# Tuning a minibinder for an Imm33 domain protein

The target is the immunity protein Imm33 domain-containing protein from Actinomycetaceae.

Target sequence: MADTQSPEIPEFIPKSGACLVTNTILSGEGRLKWCVREESARPEDNGWRFFSHIDTDEYLADPSNFTVISFNHAIRIEPAVMGLYDLPVGTDVQLVVDEKGRRFMDNETGDVVIGPSSDGDSPEDTHED

Starting binder: SLLDLLKEFLENEDLDEEFMWELREVLEELEEGDEEEAEARFRRVIRRRTRRRRRIIRSIIGEIWSRAQ

Co-folded model of the target and the binder:
């Protein structure tokens, strides 16, 4: 009897609520890029809003271009999002993906707040072994 | 650094022509060696654009959630 249940998607963060994504992220036309945390609009809303690198202001002005998804679904789309969960309302970052990996850069300061440079807390992480 | 952040914004494809033009003005000031002026202008440009985008989202957030049912 081969009765093995494989969960389709683990719950990365239990009870993490829902967030907004633009439909370009869901379709794959765009990659998750801009992330902002706003005040919740309703109880299940955790405040996170995710936009792709191709979303223009005109695109963002149309509510039909958004979909509400669980925060765990957003993590499945882009695993780096998991690191954003505990950041406060008002957070405004963009995802940078390069040979160093995935990191979030603060849009006001240019500092890396999550990711390889932030986790190392050292600008000399180029210290070779 | 200001230059790294500016380059990252310029690599996005969501820029409109007005925003792109404003970023070019910042780059010109940097090339002229006016780093403090360039930084001040860049921060104003980014804050204005970010506030505009956030205002857009806030104006439609209720409709987004209504559609989600």
């Amino acid at each position: 009897m081969a009765d093995t249940q494989s969960p389709e998607i683990p719950e990365f963060i239990p009870k993490s609520g829902a967030c907004l994504v633009t439909n370009t992220i869901l379709s794959g036309e765009g990659r998750l890029k801009w992330c902002v945390r706003e005040e919740s609009a309703r109880p299940e809303d955790n405040g996170w809003r995710f936009f792709s690198h191709i979303d223009t202001d005109e695109y963002l002005a149309d509510p039909s271009n958004f979909t509400v998804i669980s925060f765990n679904h957003a993590i499945r789309i882009e695993p780096a999002v998991m690191g954003l969960y505990d950041l406060p309302v008002g957070t405004d970052v963009q995802l940078v993906v390069d040979e160093k990996g995935r990191r979030f850069m603060d849009n006001e300061t240019g500092d890396v707040v999550i990711g390889p440079s932030s986790d190392g807390d050292s600008p000399e992480d180029t210290h070779e072994d | 650094s200001l230059l790294d952040l500016l380059k990252e914004f310029l690599e996005n494809e969501d820029l409109d022509e007005e925003f792109m033009w404003e970023l070019r003005e910042v780059l010109e000031e940097l090339e002229e060696g006016d780093e403090e002026e360039a930084e001040a202008r860049f921060r104003r440009v980014i804050r204005r654009r970010t506030r505009r985008r956030r205002r857009i989202i806030r104006s439609i957030i209720g409709e987004i959630w209504s559609r989600a049912q």

Every binding verdict here comes from scoring a predicted structure, so neither structures nor outcomes are measured.

## 1. What happens on changing the binder's glutamate 8 to isoleucine?

Prediction: Modelled binding is essentially unchanged, and the starting design remains the incumbent. In the binder's first helix, Glu8 forms a salt bridge with target Lys33 and rests against Val96. Uncharged isoleucine keeps only the Val96 contact, suggesting that the bridge is dispensable in this design.

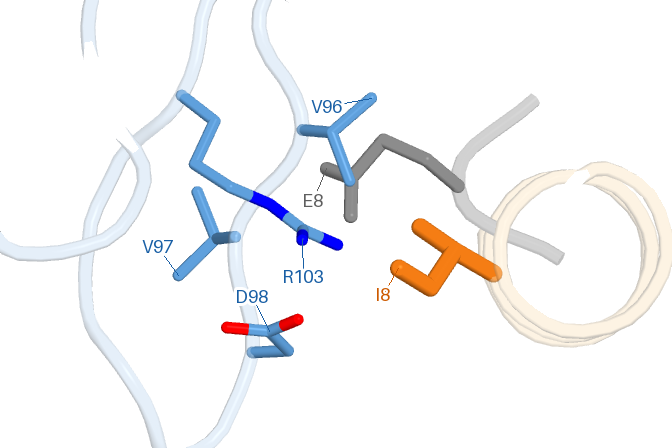
Glutamate 8 (gray, overlaid on the new pose) to isoleucine (orange), with target Val96, Asp98 and Arg103 in blue. Dashes in these pictures mark polar contacts in a single prediction; the description keeps to bonds found in a majority of the models.

## 2. Does arginine 58 to tyrosine make a difference?

Prediction: The swap ties with the incumbent and is dropped. Arg58, in the binder's third helix, only grazes target Glu38, and the aromatic replacement finds no lasting partner.

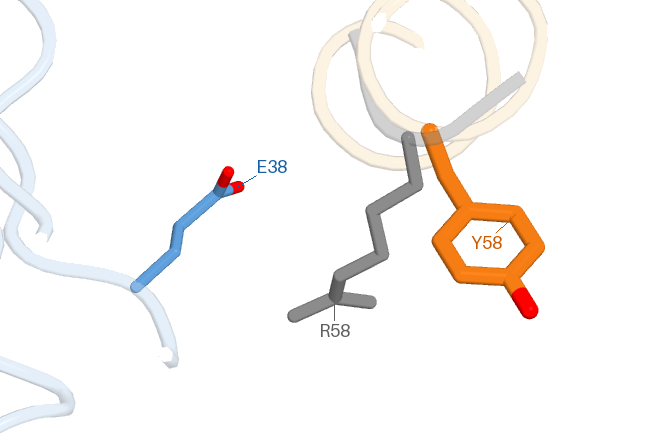
Arginine 58 to tyrosine, with target Glu38.

## 3. What about arginine 58 to lysine?

Prediction: The score is about level, so the incumbent stays. Lysine preserves the positive charge but makes no stable contact. As with tyrosine, binder Arg54 stops packing against target Glu38, at no apparent cost.

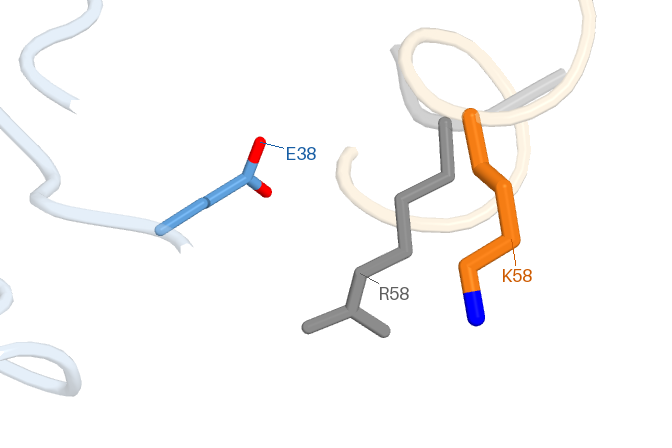
Arginine 58 to lysine, with target Glu38.

## 4. How does glutamate 8 to threonine fare?

Prediction: Predicted binding is about the same, and Glu8 stays. Like isoleucine, threonine touches target Val96 and gives up the Lys33 bridge. A small polar side chain seems to serve as well here as a hydrophobic one.

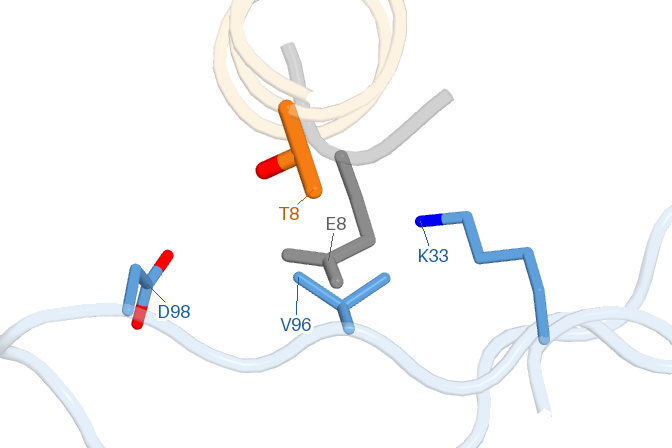
Glutamate 8 to threonine, overlaid, with target Lys33, Val96 and Asp98.

## 5. What does arginine 67 to glutamine do?

Prediction: It comes out neither ahead nor behind and is set aside. Near the end of the binder's third helix, Arg67 lies against target Ser64. Glutamine merely brushes Pro63 and Ser64, so the original contact probably contributes little.

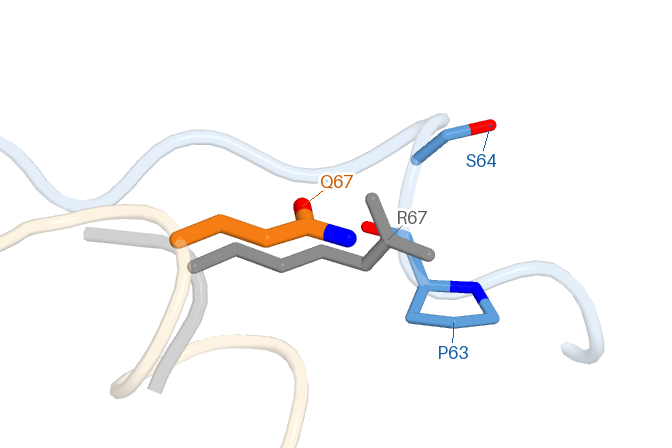
Arginine 67 to glutamine, with target Pro63 and Ser64.

## 6. What comes of glutamate 8 to arginine, glutamate 13 to tyrosine and aspartate 14 to glutamate?

Prediction: The trio roughly matches the incumbent, which stands. Arg8 trades the bridge to target Lys33 for a spot near the like-charged Arg103. In the binder's loop, Tyr13 leaves target His53 and Ile54 for Lys33 and Trp34, while Glu14 retains a backbone hydrogen bond to His53. Gains and losses may cancel.

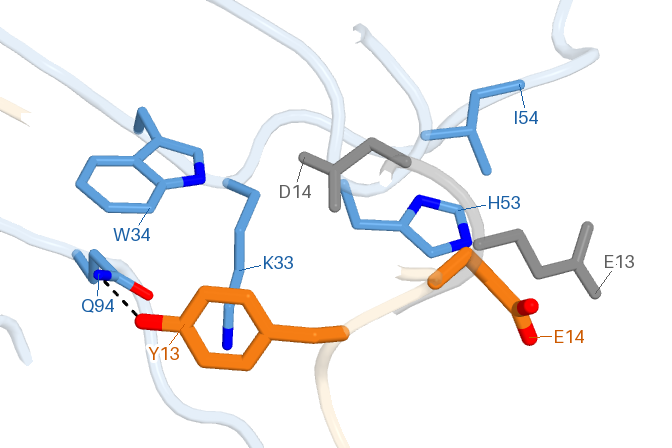
Aspartate 14 to glutamate and glutamate 13 to tyrosine, overlaid, with target Lys33, Trp34, His53 and Ile54.

## 7. Do glutamate 13 to leucine, aspartate 14 to asparagine and aspartate 16 to serine matter?

Prediction: Computed binding hardly moves, and none is kept. Leu13 loses its backbone hydrogen bond to target His53, while Asn14 bonds to the backbones of both His53 and Ile54. Ser16 removes a negative charge beside target Asp57. Neutralizing these loop positions brings no evident net benefit.

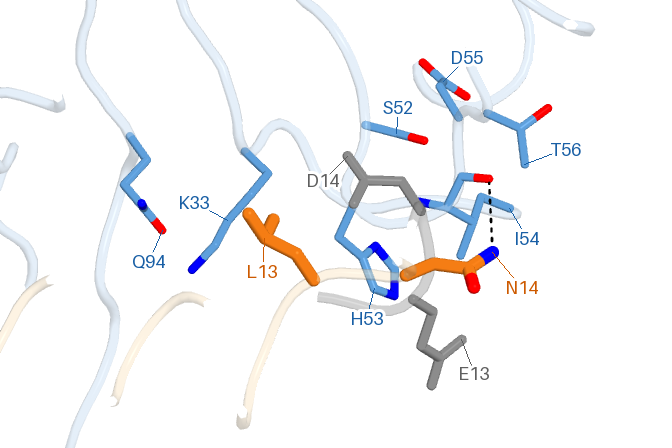
Aspartate 14 to asparagine and glutamate 13 to leucine, with target His53, Ile54 and Asp55.

## 8. How about aspartate 14 to asparagine, isoleucine 60 to valine and tryptophan 65 to phenylalanine?

Prediction: This round is a draw by the score, leaving the incumbent in place. Asn14 holds only target Ile54. In the third helix, the shorter Val60 keeps target Pro63 but loses Ala61 and Phe66, and Phe65 exchanges target Leu20 and Glu44 for Ala41. The contacts do not explain why these losses are tolerated.

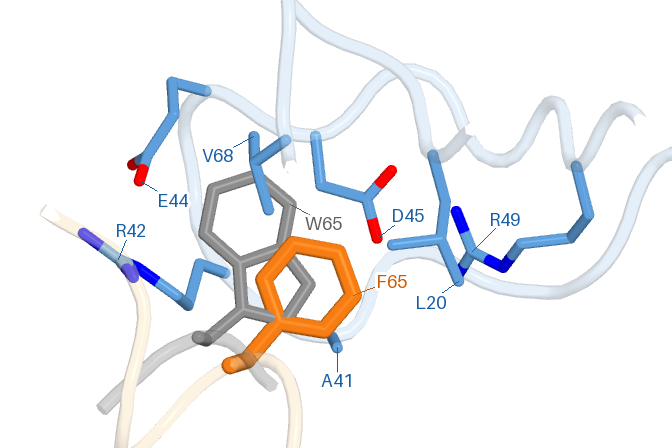
Tryptophan 65 to phenylalanine, with target Leu20, Ala41, Arg42 and Val68.

## 9. What follows from glutamate 8 to tyrosine, aspartate 14 to histidine and arginine 43 to lysine?

Prediction: Expected binding is effectively unchanged, as is the incumbent. Tyr8 leans on target Val96, and His14 loses the backbone bond to target His53. Lys43 meets target Thr109 instead of bonding to the Glu108 backbone. Binder Glu13 takes over the bridge to target Lys33, perhaps compensating.

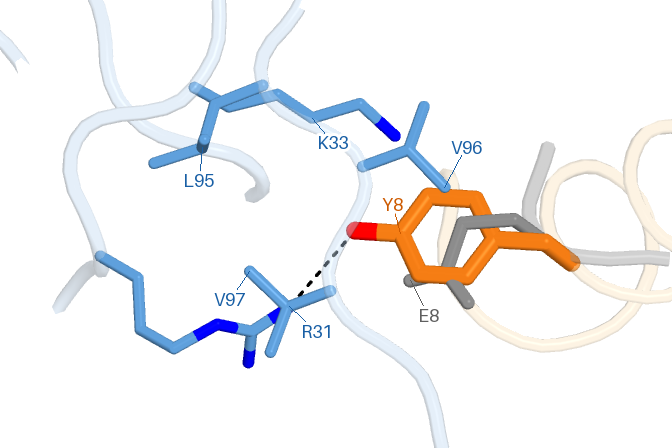
Glutamate 8 to tyrosine, overlaid, with target Arg31, Lys33 and Val96.

## 10. Does isoleucine 61 to valine make a difference?

Prediction: Valine comes out ahead in the prediction and joins the incumbent. In the third helix, Ile61 touches target Leu20 and Ala41, whereas valine, a carbon smaller, reaches only Ala41. No new contact explains the gain, though less bulk may let the helix settle more comfortably.

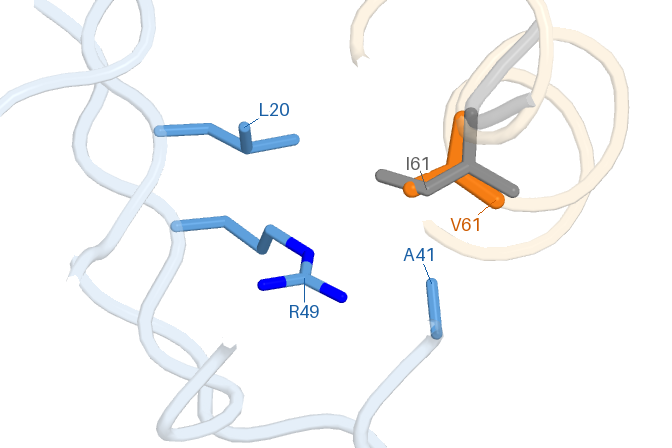
Isoleucine 61 to valine, with target Leu20, Ala41 and Arg49.

## 11. How does threonine 50 to methionine fare?

Prediction: The swap is predicted to stabilize the complex and is carried forward. Thr50, in the third helix, touches only target Asp92. Methionine adds Trp34, Phe51 and Asn107, and its long, flexible, nonpolar side chain plausibly suits the aromatic rings on the target's strands. The first helix's contacts also shift, with binder Glu8 now bridging to target Arg31.

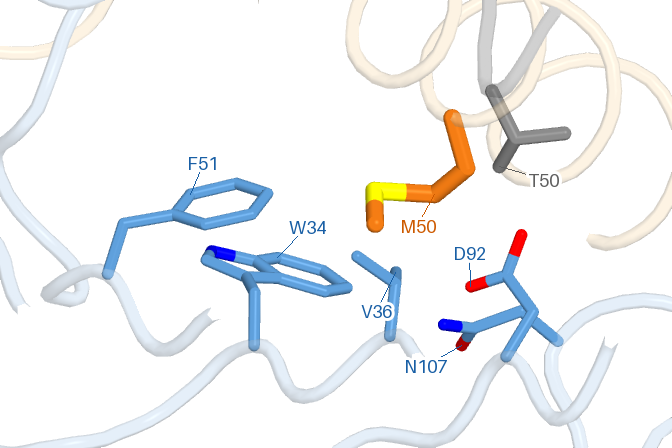
Threonine 50 to methionine, with target Trp34, Phe51, Asp92 and Asn107.

## 12. What does glutamate 8 to arginine do alone?

Prediction: Predicted binding is sharply reduced, so Glu8 stays. Arginine forfeits the bridge to target Arg31 and only skims Met105, Val112 and Asp119. Binder Leu5 and Phe9 lose their packing too. The same swap is tolerated among the edits of round 6, so the cost of reversing this charge probably depends on neighboring residues and how the helix sits.

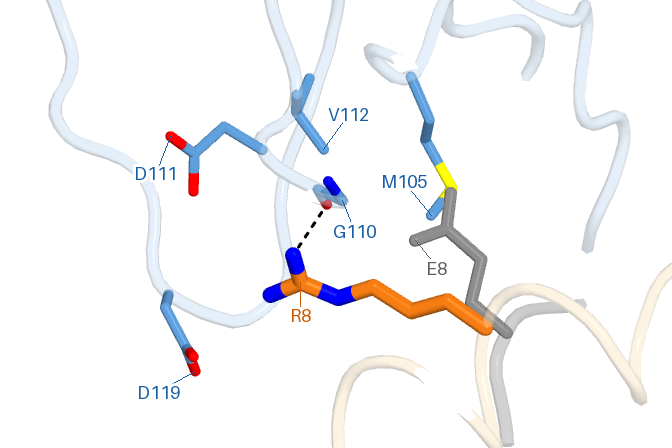
Glutamate 8 to arginine, overlaid, with target Met105, Val112 and Asp119.

## 13. What comes of arginine 43 to valine, arginine 53 to histidine and arginine 67 to leucine?

Prediction: Superior by the score, this design becomes the incumbent. Along the third helix, Val43 sits against target Thr109 and Gly110, leaving Glu108. His53 still covers target Phe51 and Leu60, but drops the Asp55 backbone bond and replaces the Asp57 salt bridge with a hydrogen bond. Leu67 keeps target Pro63 and Ser64.

Binder Arg54 also gains a bridge to target Glu108. Thinning out an arginine-rich helix may ease repulsion within it, but no single swap can take the credit.

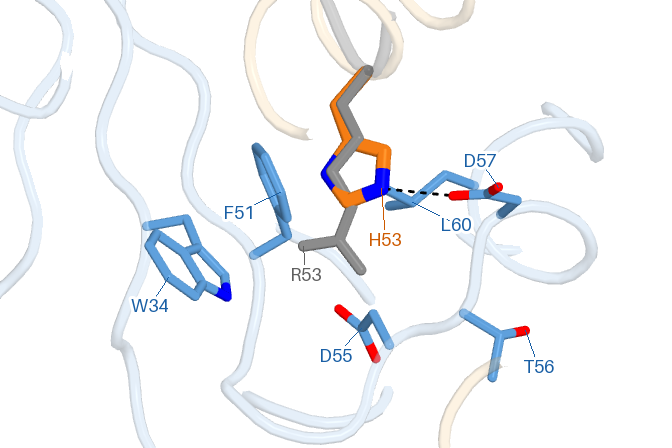
Arginine 53 to histidine, with target Phe51, Asp55, Asp57 and Leu60.

## 14. What about leucine 5 to histidine?

Prediction: The variant falls far behind in the prediction and is discarded. Leu5 gives the first helix a hydrophobic contact with target Val96, while the more polar histidine scarcely reaches Arg103. Binder Glu8 also loses its bridges to target Arg31 and Lys33, suggesting that leucine helps position the helix.

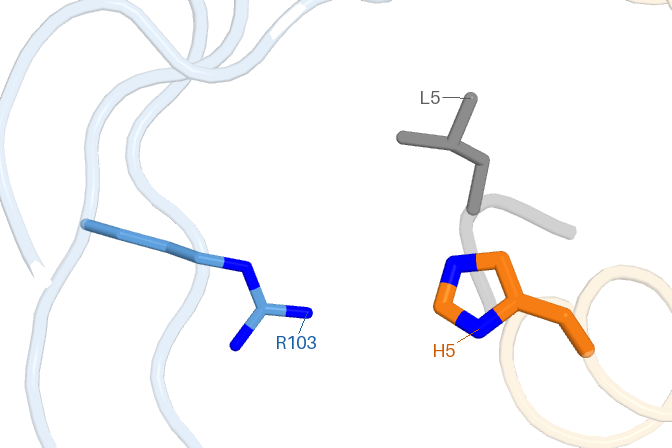
Leucine 5 to histidine, overlaid, with target Arg103.

## 15. Does arginine 52 to glutamine matter?

Prediction: It is predicted to impair binding severely, and the incumbent holds. From the third helix, Arg52 forms a salt bridge with target Asp57, which the shorter, neutral glutamine hardly touches. Binder Asp16 also loses contact with target Thr56. A positive charge appears valuable opposite this acidic residue.

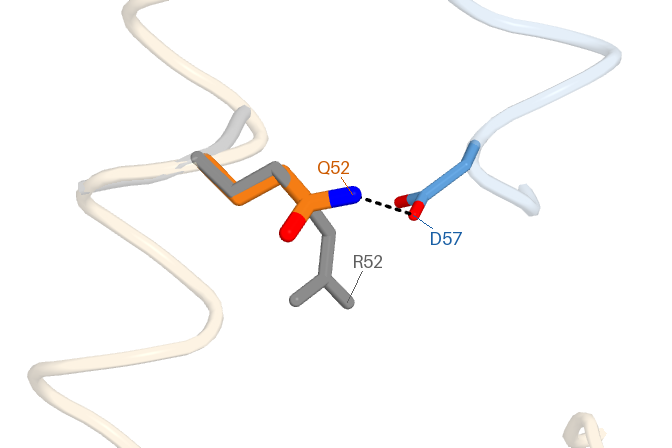
Arginine 52 to glutamine, with target Asp57.

## 16. How do phenylalanine 9 to isoleucine, arginine 49 to isoleucine and isoleucine 60 to valine fare?

Prediction: The combination is inferior by the score and is not kept. Ile9 loses the ring's packing against target Lys33 and Trp34. In the third helix, Ile49 lacks arginine's hydrogen bond to the target's Asp55 backbone, and Val60 falls short of target Phe66. Any of these could contribute, although Val60 is tolerated in round 8.

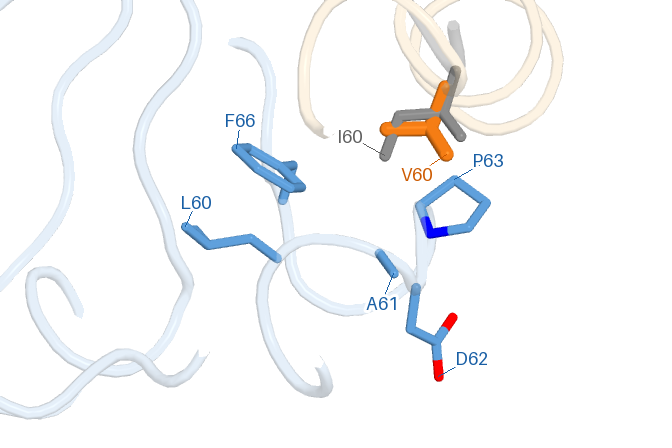
Isoleucine 60 to valine, with target Ala61, Pro63 and Phe66.

## 17. What follows from phenylalanine 9 to glutamate, tryptophan 65 to glutamate and leucine 67 to serine?

Prediction: Together they are predicted to destabilize the complex, so the incumbent remains. Glu9 and Glu65 form salt bridges with target Lys33 and Arg42, respectively, but packing against target Trp34, Leu20 and Val68 is lost at these positions. Glu65 also sits near the target's negative Asp45, and Ser67 lets go of target Pro63 and Ser64. The new charge pairs seem a poor substitute for broad nonpolar contact.

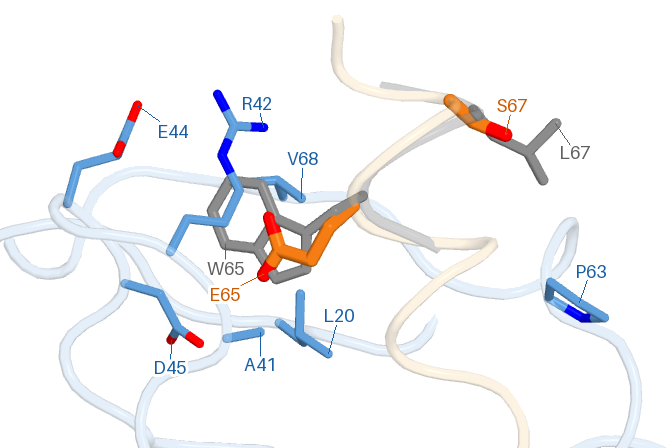
Tryptophan 65 to glutamate and leucine 67 to serine, with target Leu20, Arg42, Asp45 and Pro63.

## 18. How about arginine 49 to isoleucine, histidine 53 to lysine and isoleucine 60 to valine?

Prediction: Modelled binding is reduced, and the swaps are dropped. Lys53 keeps target Phe51 and Leu60, bonds to the Asp55 backbone and bridges to Asp57. However, Ile49 has no steady partner and Val60 again misses target Phe66. That pair, shared with round 16, is a plausible cause but is never tested alone.

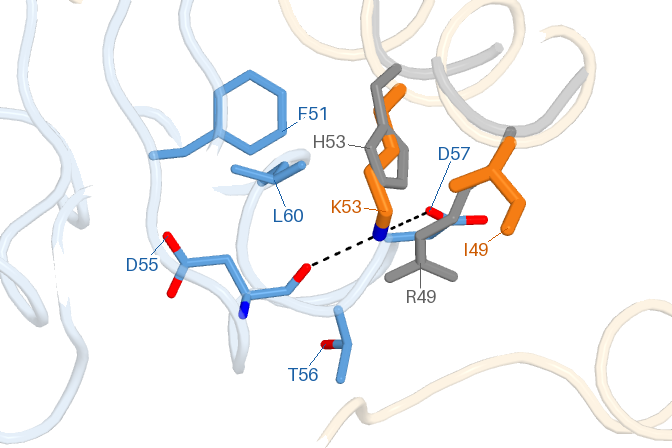
Histidine 53 to lysine and arginine 49 to isoleucine, with target Phe51, Asp55, Asp57 and Leu60.

## What this target wants

The best design comes from round 13 and finishes far ahead of the start in the prediction, with a confidently modelled interface. It carries the new Val43, Met50, His53, Val61 and Leu67.

Final binder: SLLDLLKEFLENEDLDEEFMWELREVLEELEEGDEEEAEARFVRVIRRRMRRHRRIIRSIVGEIWSLAQ

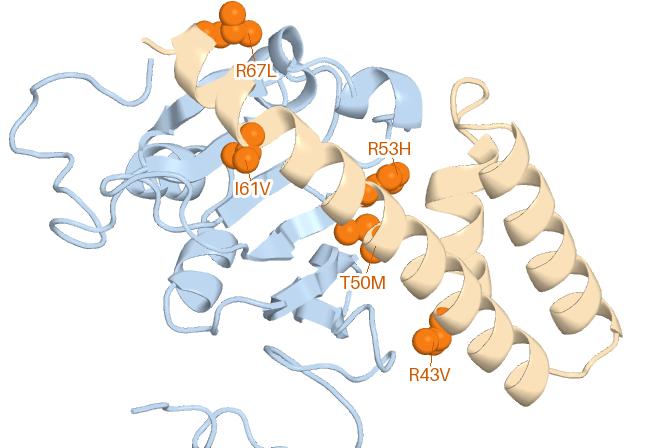
The final complex, with the target pale blue, the binder pale orange and side chains changed from the start as orange spheres.

The predictions favor a third helix with a largely nonpolar face. Methionine at 50, against target Trp34 and Phe51, and a compact valine at 61, beside target Ala41, each help as single swaps. Binder Ile56, Ile57, Ile60, Ile64 and Trp65 extend that face across target Leu60, Pro63, Phe66 and Leu20. Binder Val43, His53 and Leu67 are supported only as a group.

Around that face, the models favor complementary charge, especially Arg52 opposite target Asp57, with binder arginines 47, 51, 54 and 58 meeting the target's Glu108, Asp92 and Glu38. In the final design, the first helix does best with hydrophobic Leu5 on target Val96, acidic Glu8 beside target Arg31 and Lys33, and possibly aromatic Phe9 on target Trp34.

In this setting, the predictions argue against neutralizing binder position 52, reversing the charge at 8, putting polar histidine at 5, or trading several aromatic and aliphatic contacts for charged and polar ones.